The starting design was an 84-residue minibinder aimed at the large ribosomal subunit protein bL17 from the Terrabacteria group, a component of the bacterial ribosome. The model could not place it on the target with confidence, so none of its contacts could be described. No binder discussed here was ever made or assayed: structures and binding effects alike are computed predictions. Each variant was compared with the parent sequence, meaning the best design up to that point.

Target, bL17: MPFSKLGRNKSQRRALLRTLMTDLIVNEQIITTESKAKELQRLADKMITLAKKGTLHTRRQAARHLFDEKINEETTVLQKLFQKLASQYLNCQGGYTRVIKTVPRRGDAAPMAIIAFA

Starting design: SEKIREMLVKLINKMLRIMNKIYPKVEKQPEKKRDTFLNLAVQLYELLDKVKKVKGTDKDQKKELKKLYKEFKAFLKEFKKAMQ

Co-folded model of the target and the binder:
């Protein structure tokens, strides 16, 4: 069984979603395809739910779905998720993002959307 | 081949990250500039999809990937001009 084949497929799928999730946390809104925005919306709901619980275990779980890059000298992506974003949604039960369809001017493009924290 | 495809996917993804980093500022710009940016984002996502879907013999794949790389370079020039 090819060792690199199994690792490559998992890494490729996770890398795409991890990058999008990271950028969503950093920029609080991003542009992507509609299908990826819907997939990311489900992941973002999970991420906020984990962050609201705020335990070491949920922090480790959340870290699996993002790249914990520095946003600035004092704040990382994971810190922003657990400190800022989670506090904004303490009284909400789901629905932490909105997906807004955008129509390309050319009319022949794949369906695109903006995903943002609500 | 696979090496050319991987390189091009990396370059396009890096550009997508850049576009998503500046989008919040662009979203506040006049509608014409915002719409131009959104159309460019659509073009870049379409290009990424084309790169991922290239099939055929190794020779056919290399030819198509080189064409798509030229399209990516043209995109970068168009993006720079539009965002001046």
């Amino acid at each position: 069984m090819p060792f690199s084949k199994l690792g490559r497929n998992k890494s490729q799928r996770r890398a795409l979603l991890r990058t999008l999730m990271t950028d969503l946390i950093v920029n609080e809104q991003i542009i992507t395809t509609e299908s990826k925005a819907k997939e990311l919306q489900r992941l973002a709901d999970k991420m906020i739910t984990l962050a609201k619980k705020g335990t070491l275990h949920t922090r480790r779980q959340a870290a699996r779905h993002l790249f914990d890059e520095k946003i600035n000298e004092e704040t990382t992506v994971l810190q922003k998720l657990f400190q800022k974003l989670a506090s904004q949604y303490l009284n909400c039960q789901g629905g932490y993002t909105r997906v807004i369809k955008t129509v390309p001017r050319r009319g022949d493009a794949a369906p695109m959307a903006i995903i943002a924290f609500a | 081949s696979e090496k050319i495809r991987e390189m091009l996917v990396k370059l396009i993804n890096k550009m997508l990250r850049i576009m998503n980093k500046i989008y919040p500022k662009v979203e506040k710009q006049p509608e014409k500039k915002r719409d131009t940016f959104l159309n460019l984002a659509v073009q870049l996502y379409e290009l990424l999809d084309k790169v991922k879907k290239v099939k055929g013999t190794d020779k056919d794949q290399k030819k198509e990937l080189k064409k798509l790389y030229k399209e990516f370079k043209a995109f970068l020039k168009e993006f720079k001009k539009a965002m001046q």

### L38M, E46A and K52R

This variant combined three substitutions on the binder's second helix, L38M, E46A and K52R, and its predicted binding was weaker than the parent's. Neither sequence gave a trustworthy pose, so contacts cannot explain the loss. The starting design remained the parent sequence.

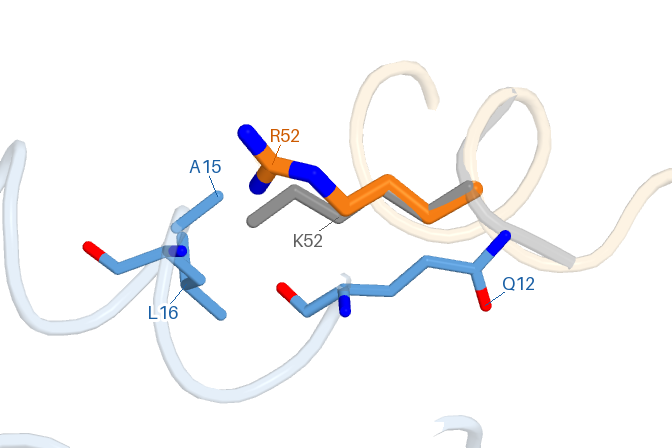
K52R near target residues Q12, A15 and L16, with the old side chain in gray, the new one in orange and the target's residues in blue. Throughout, dashed lines are the polar contacts of just the one model drawn; only those that persist from model to model count as bonds in the text.

### K52D

The single substitution K52D, on helix 2, brought a predicted gain and became the parent sequence. The lysine had no dependable contacts to compare; the aspartate lay at the edge of the interface, lightly touching the target's N9 and Q12. A negative charge probably suits this surface, where the target's K5 and R8 are also found.

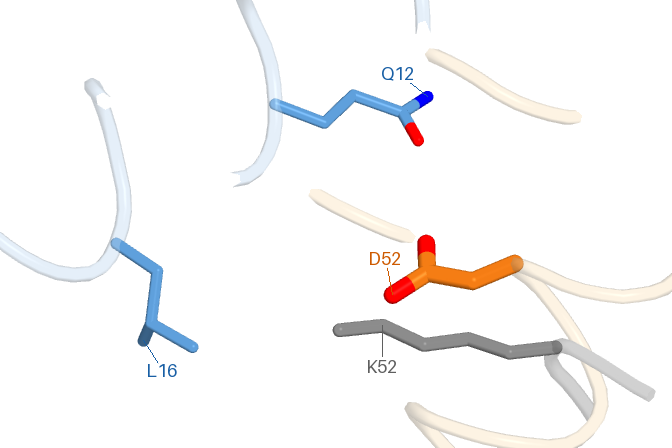
K52D near target residues Q12 and L16.

### Y45H and E46Y

Y45H and E46Y, neighbors on helix 2, were together predicted to be severely harmful, and the parent sequence stayed. In the parent, Y45 hydrogen-bonded to the target's T32 and packed against T32, T33 and M112, while E46 formed a salt bridge with R106. With both replaced, the confident pose was lost. Histidine is smaller and more polar than tyrosine, which may have weakened the packing, but the pair was not separated.

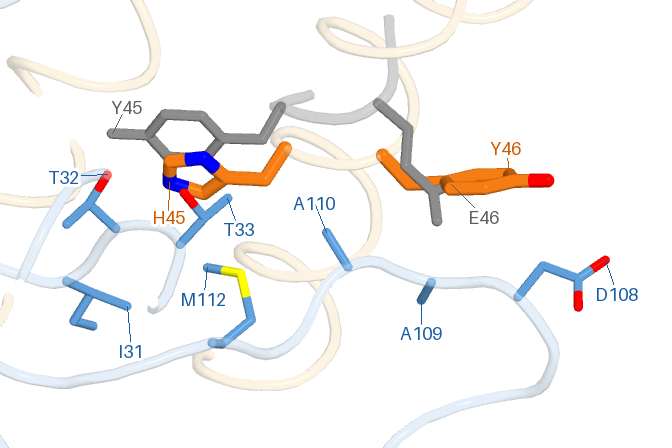
Y45H and E46Y near target residues I31, T32, T33, D108, A109, A110 and M112.

### L38W and V42A

With L38W and V42A on helix 2, predicted binding was stronger, and the variant became the parent sequence. L38 had packed on the target's I31, P104 and M112; W38 covered I31, T102, M112, A113 and I114. A42 kept only M112 of the valine's contacts with P104, A109 and M112. The salt bridge from E46 to R106 disappeared, evidently without preventing the gain. The larger aromatic may have helped by covering more nonpolar surface, though the smaller residue at 42 could equally have mattered.

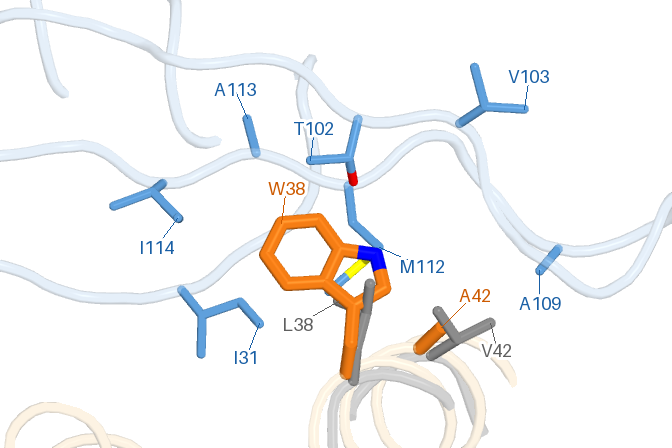
L38W and V42A near target residues I31, T102, V103, A109, M112, A113 and I114.

### I22K, W38L and K55E

I22K on helix 1, W38L on helix 2 and K55E in the loop after it gave a further predicted gain, so all three were carried forward. Position 22 had no steady target contact before or after. L38 returned to a smaller footprint on I31 and T102, and the salt bridge between the binder's D35 and the target's R105 was lost. E55, however, packed on K5 and formed a salt bridge with it, where K55 had made no steady contact. That pairing of opposite charges is a plausible source of the gain, although the substitutions were not tested apart.

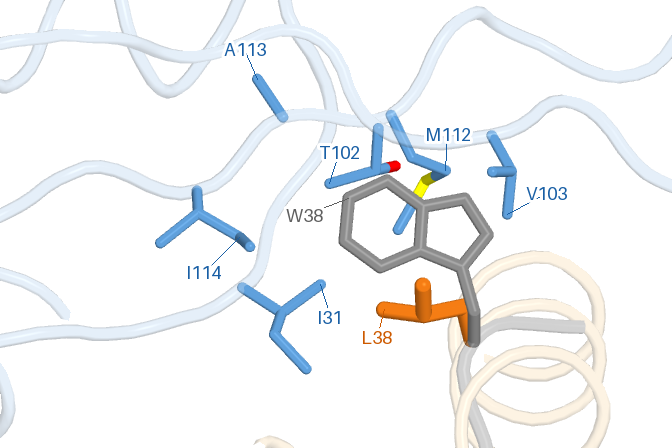
W38L near target residues I31, T102, V103, M112, A113 and I114.

### E2D, L16M and Y23D

E2D, L16M and Y23D, all on helix 1, produced a large predicted loss, leaving the parent sequence unchanged. Before the change, E2 lightly touched the target's R8, the binder's L16 brushed the target's L16, and Y23 packed on Q29, I31 and I114. Afterwards no reliable pose remained. Y23D is the likeliest culprit, since it put a small charged group where an aromatic ring had met two isoleucines.

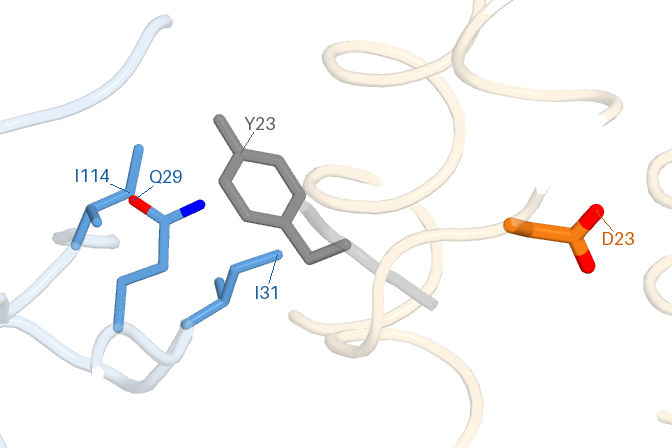
Y23D near target residues Q29, I31 and I114.

### N13W, N20L and A41I

N13W and N20L on helix 1, with A41I on helix 2, were predicted to be strongly harmful as a set; the parent sequence was kept. The binder shifted on the target. W13 packed on N27 rather than lightly touching L16, and I41 packed on I114. L20 packed on Q29, giving up the asparagine's packing on I30 and its hydrogen bond to the backbone of I31. Packing by the binder's R5 on R8 and R17 on D23 also went. Added bulk may have forced the shift, but no single substitution can be blamed.

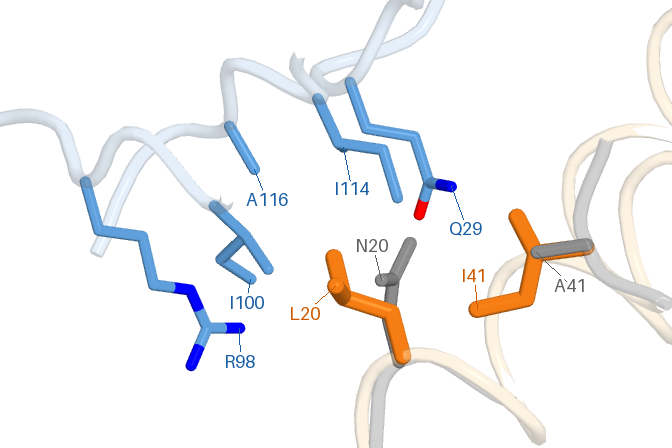
N20L and A41I near target residues Q29, R98, I100, I114 and A116.

### Y45F

Y45F alone, on helix 2, left predicted binding essentially unchanged, and the parent sequence was retained. F45 lost the hydrogen bond to T32 and the contact with K36 but still packed on T32, T33 and M112. Elsewhere, the binder's L48 now packed on L16 and D35 regained its salt bridge with R105. The aromatic ring seems to matter more here than the hydroxyl.

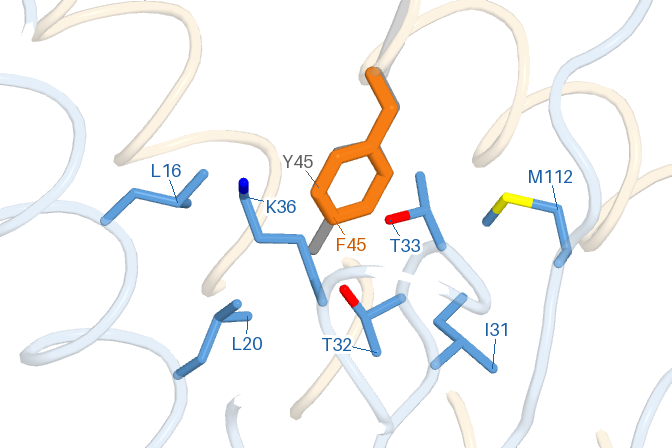
Y45F near target residues L16, L20, I31, T32, T33, K36 and M112.

### R17K and Y45F

Adding R17K, on helix 1, to Y45F gave weaker predicted binding than the parent sequence, which stayed in place. K17 kept the salt bridges with the target's D23 and E69 but lost the arginine's packing on T19 and D23. Because Y45F alone had been neutral against this same parent, R17K probably carried the cost, perhaps through that lost packing.

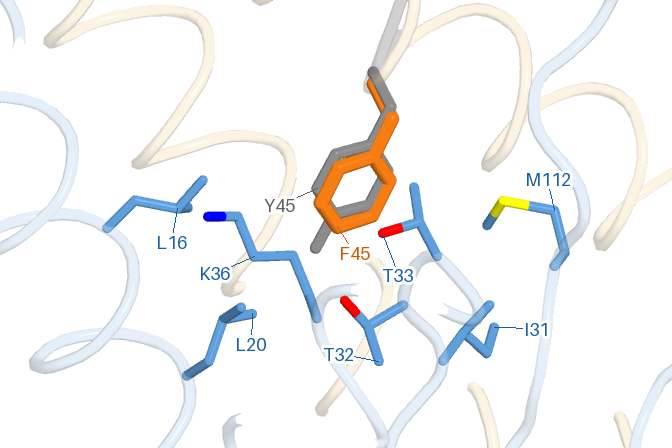
Y45F near target residues L16, L20, I31, T32, T33, K36 and M112.

### N13L

N13L, a lone substitution on helix 1, was predicted to be helpful and entered the parent sequence. N13 had only grazed the target's L16; L13 packed on it, and the binder's L48 joined it there. A nonpolar side chain likely suits this leucine better than a polar one.

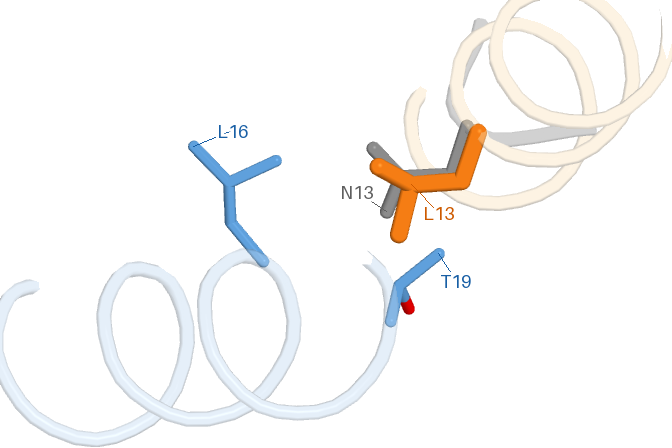
N13L near target residues L16 and T19.

### I18A and Y45F

I18A on helix 1 and Y45F on helix 2 were predicted to be harmless together, with no meaningful change, and the parent sequence stood. Position 18 had no steady target contact either way. F45 lost the tyrosine's hydrogen bonds to T32 and the backbone of I31, but kept its packing on T32, T33 and M112 and added L16. This again suggests that the hydroxyl is dispensable.

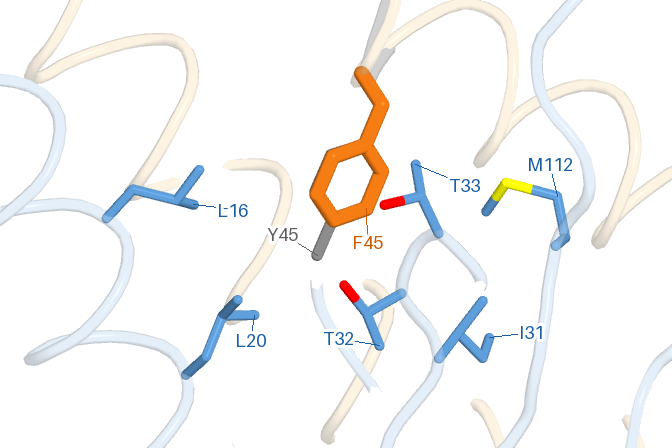
Y45F near target residues L16, L20, I31, T32, T33 and M112.

### E2I, L16K and Y45E

For E2I and L16K on helix 1 with Y45E on helix 2, the prediction was a loss, so the parent sequence did not change. I2 no longer touched R8, and K16 only brushed L16, L20, I31 and T32. E45 kept its contacts with T32, T33 and M112 and gained a salt bridge with K36, yet E55 lost its own with K5. Fewer opposite-charge contacts near K5 and R8 may have contributed, but the three effects cannot be divided.

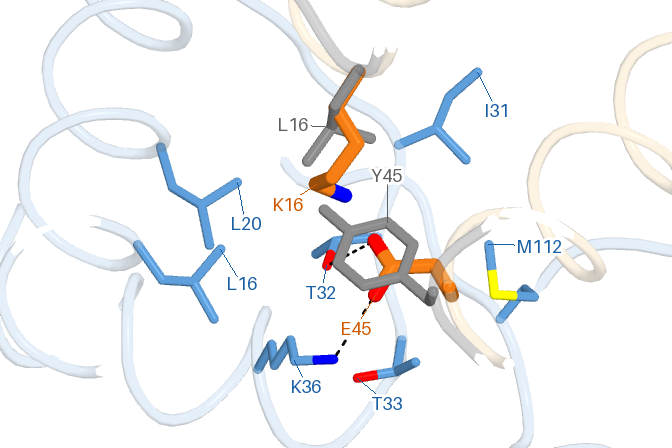
Y45E and L16K near target residues L16, L20, I31, T32, T33, K36 and M112.

### R17M, Y23R and A42V

R17M and Y23R on helix 1, combined with A42V on helix 2, led to much weaker predicted binding, and the parent sequence held. R17 had bridged D23 and E69, Y23 had packed on Q29, I31 and I114, and A42 had packed on M112. The variant had no dependable pose. Methionine cannot replace the arginine's charge, and arginine is a poor stand-in for an aromatic ring among isoleucines; either could have contributed.

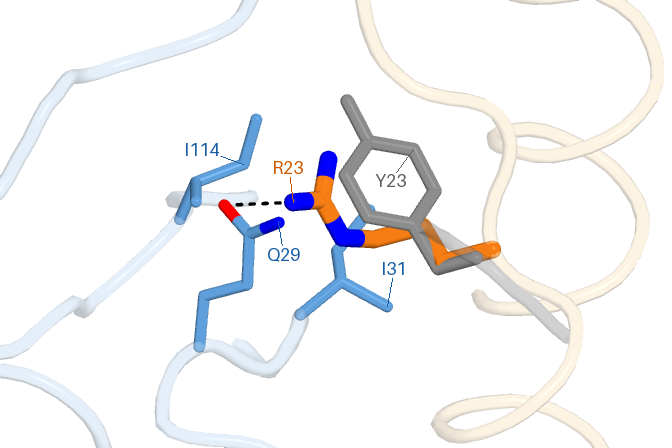
Y23R near target residues Q29, I31 and I114.

### L16I, K33I and Y45F

L16I on helix 1, with K33I and Y45F on helix 2, yielded a predicted gain and became the parent sequence. I16 still made only light contact, now with L20 as well as L16, and position 33 touched nothing steadily. F45 kept its packing on T32, T33 and M112 without the tyrosine's hydrogen bonds. The contacts do not clearly explain the improvement.

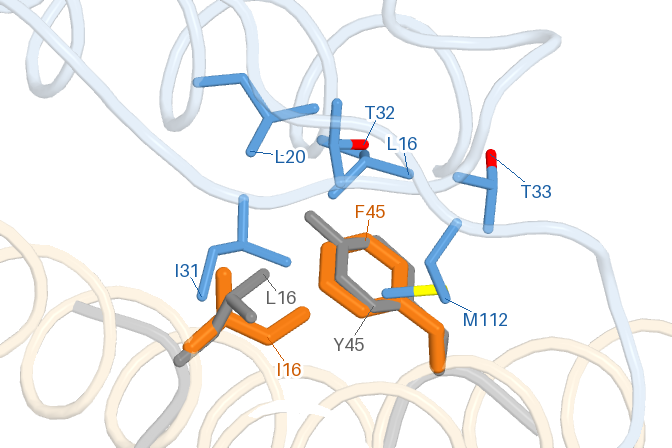
Y45F and L16I near target residues L16, L20, I31, T32, T33 and M112.

### R5K, F37Q and D52N

R5K on helix 1, plus F37Q and D52N on helix 2, weakened predicted binding, and the parent sequence was kept. K5 of the binder left R8 and only touched Q12, while N52 packed on Q12. Q37 merely grazed I31, where F37 had packed. Losing that nonpolar contact is one plausible reason, but Y23 also lost its packing on Q29 and I114, and the changes came together.

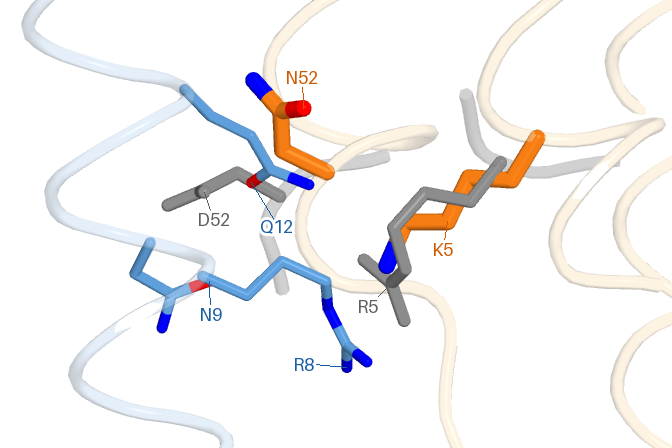
D52N and R5K near target residues R8, N9 and Q12.

### R17K, N20R and F45R

R17K and N20R on helix 1, with F45R on helix 2, caused a large predicted loss, so the parent sequence stood. The binder adopted a different pose. R20 bridged E28 and reached Q88, Y89 and F117; K17 only touched N27 and E28; and R45 hydrogen-bonded to the backbone of A118, abandoning T32, T33 and M112. Placing a charge where F45 had packed may have disfavored the original pose.

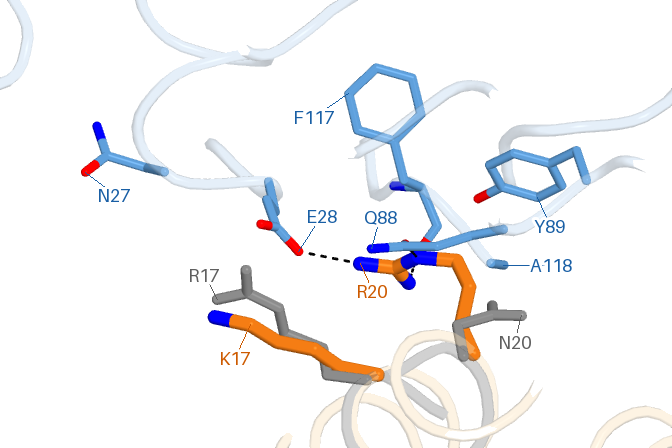
N20R and R17K near target residues N27, E28, Q88, Y89, F117 and A118.

### The best design and its lessons

The best design was therefore the variant that introduced L16I, K33I and Y45F, which also carried K52D, V42A, I22K, K55E and N13L. Its predicted binding was far stronger than the starting design's, and its modelled pose was confident.

Best design: SEKIREMLVKLILKMIRIMNKKYPKVEKQPEKIRDTFLNLAAQLFELLDKVDKVEGTDKDQKKELKKLYKEFKAFLKEFKKAMQ

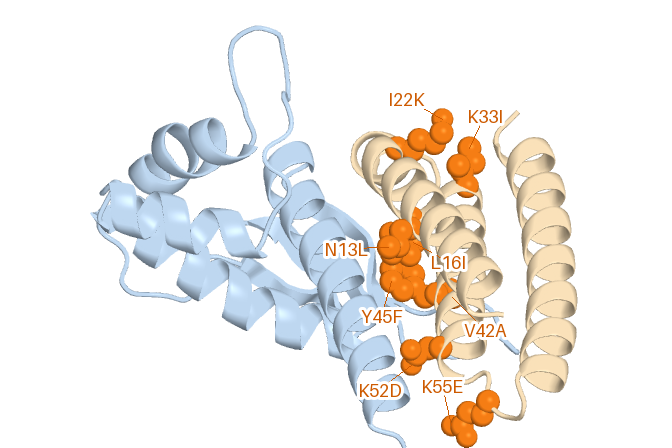
The whole final complex, with the target in pale blue, the binder in pale orange and the side chains that differ from the start as orange spheres.

The predictions favor a binder that lays two helices across a largely nonpolar surface with charged edges. At the center, Y23, F37, L38, A42 and F45 meet I31, M112 and their neighbors. Position 45 favors an aromatic ring, with or without a hydroxyl; Y23 and F37 are best kept, since polar or charged replacements appeared only in losing combinations. Either leucine or tryptophan was tolerated at 38, and small alanine at 42 accompanied a gain.

On helix 1, leucine at 13 is favored for packing on the target's L16, and arginine at 17 for reaching D23 and E69; lysine there was probably costly. N20, which bonds with the N27 and I31 region, is also worth keeping, though its replacements were never tested alone. Near the target's K5 and R8, acidic residues look suitable: aspartate at 52 has the clearest support, while glutamate at 55 and at 2 rests on combined changes. What the predictions advise against is placing charge in the nonpolar center, or adding bulk that might shift the helices.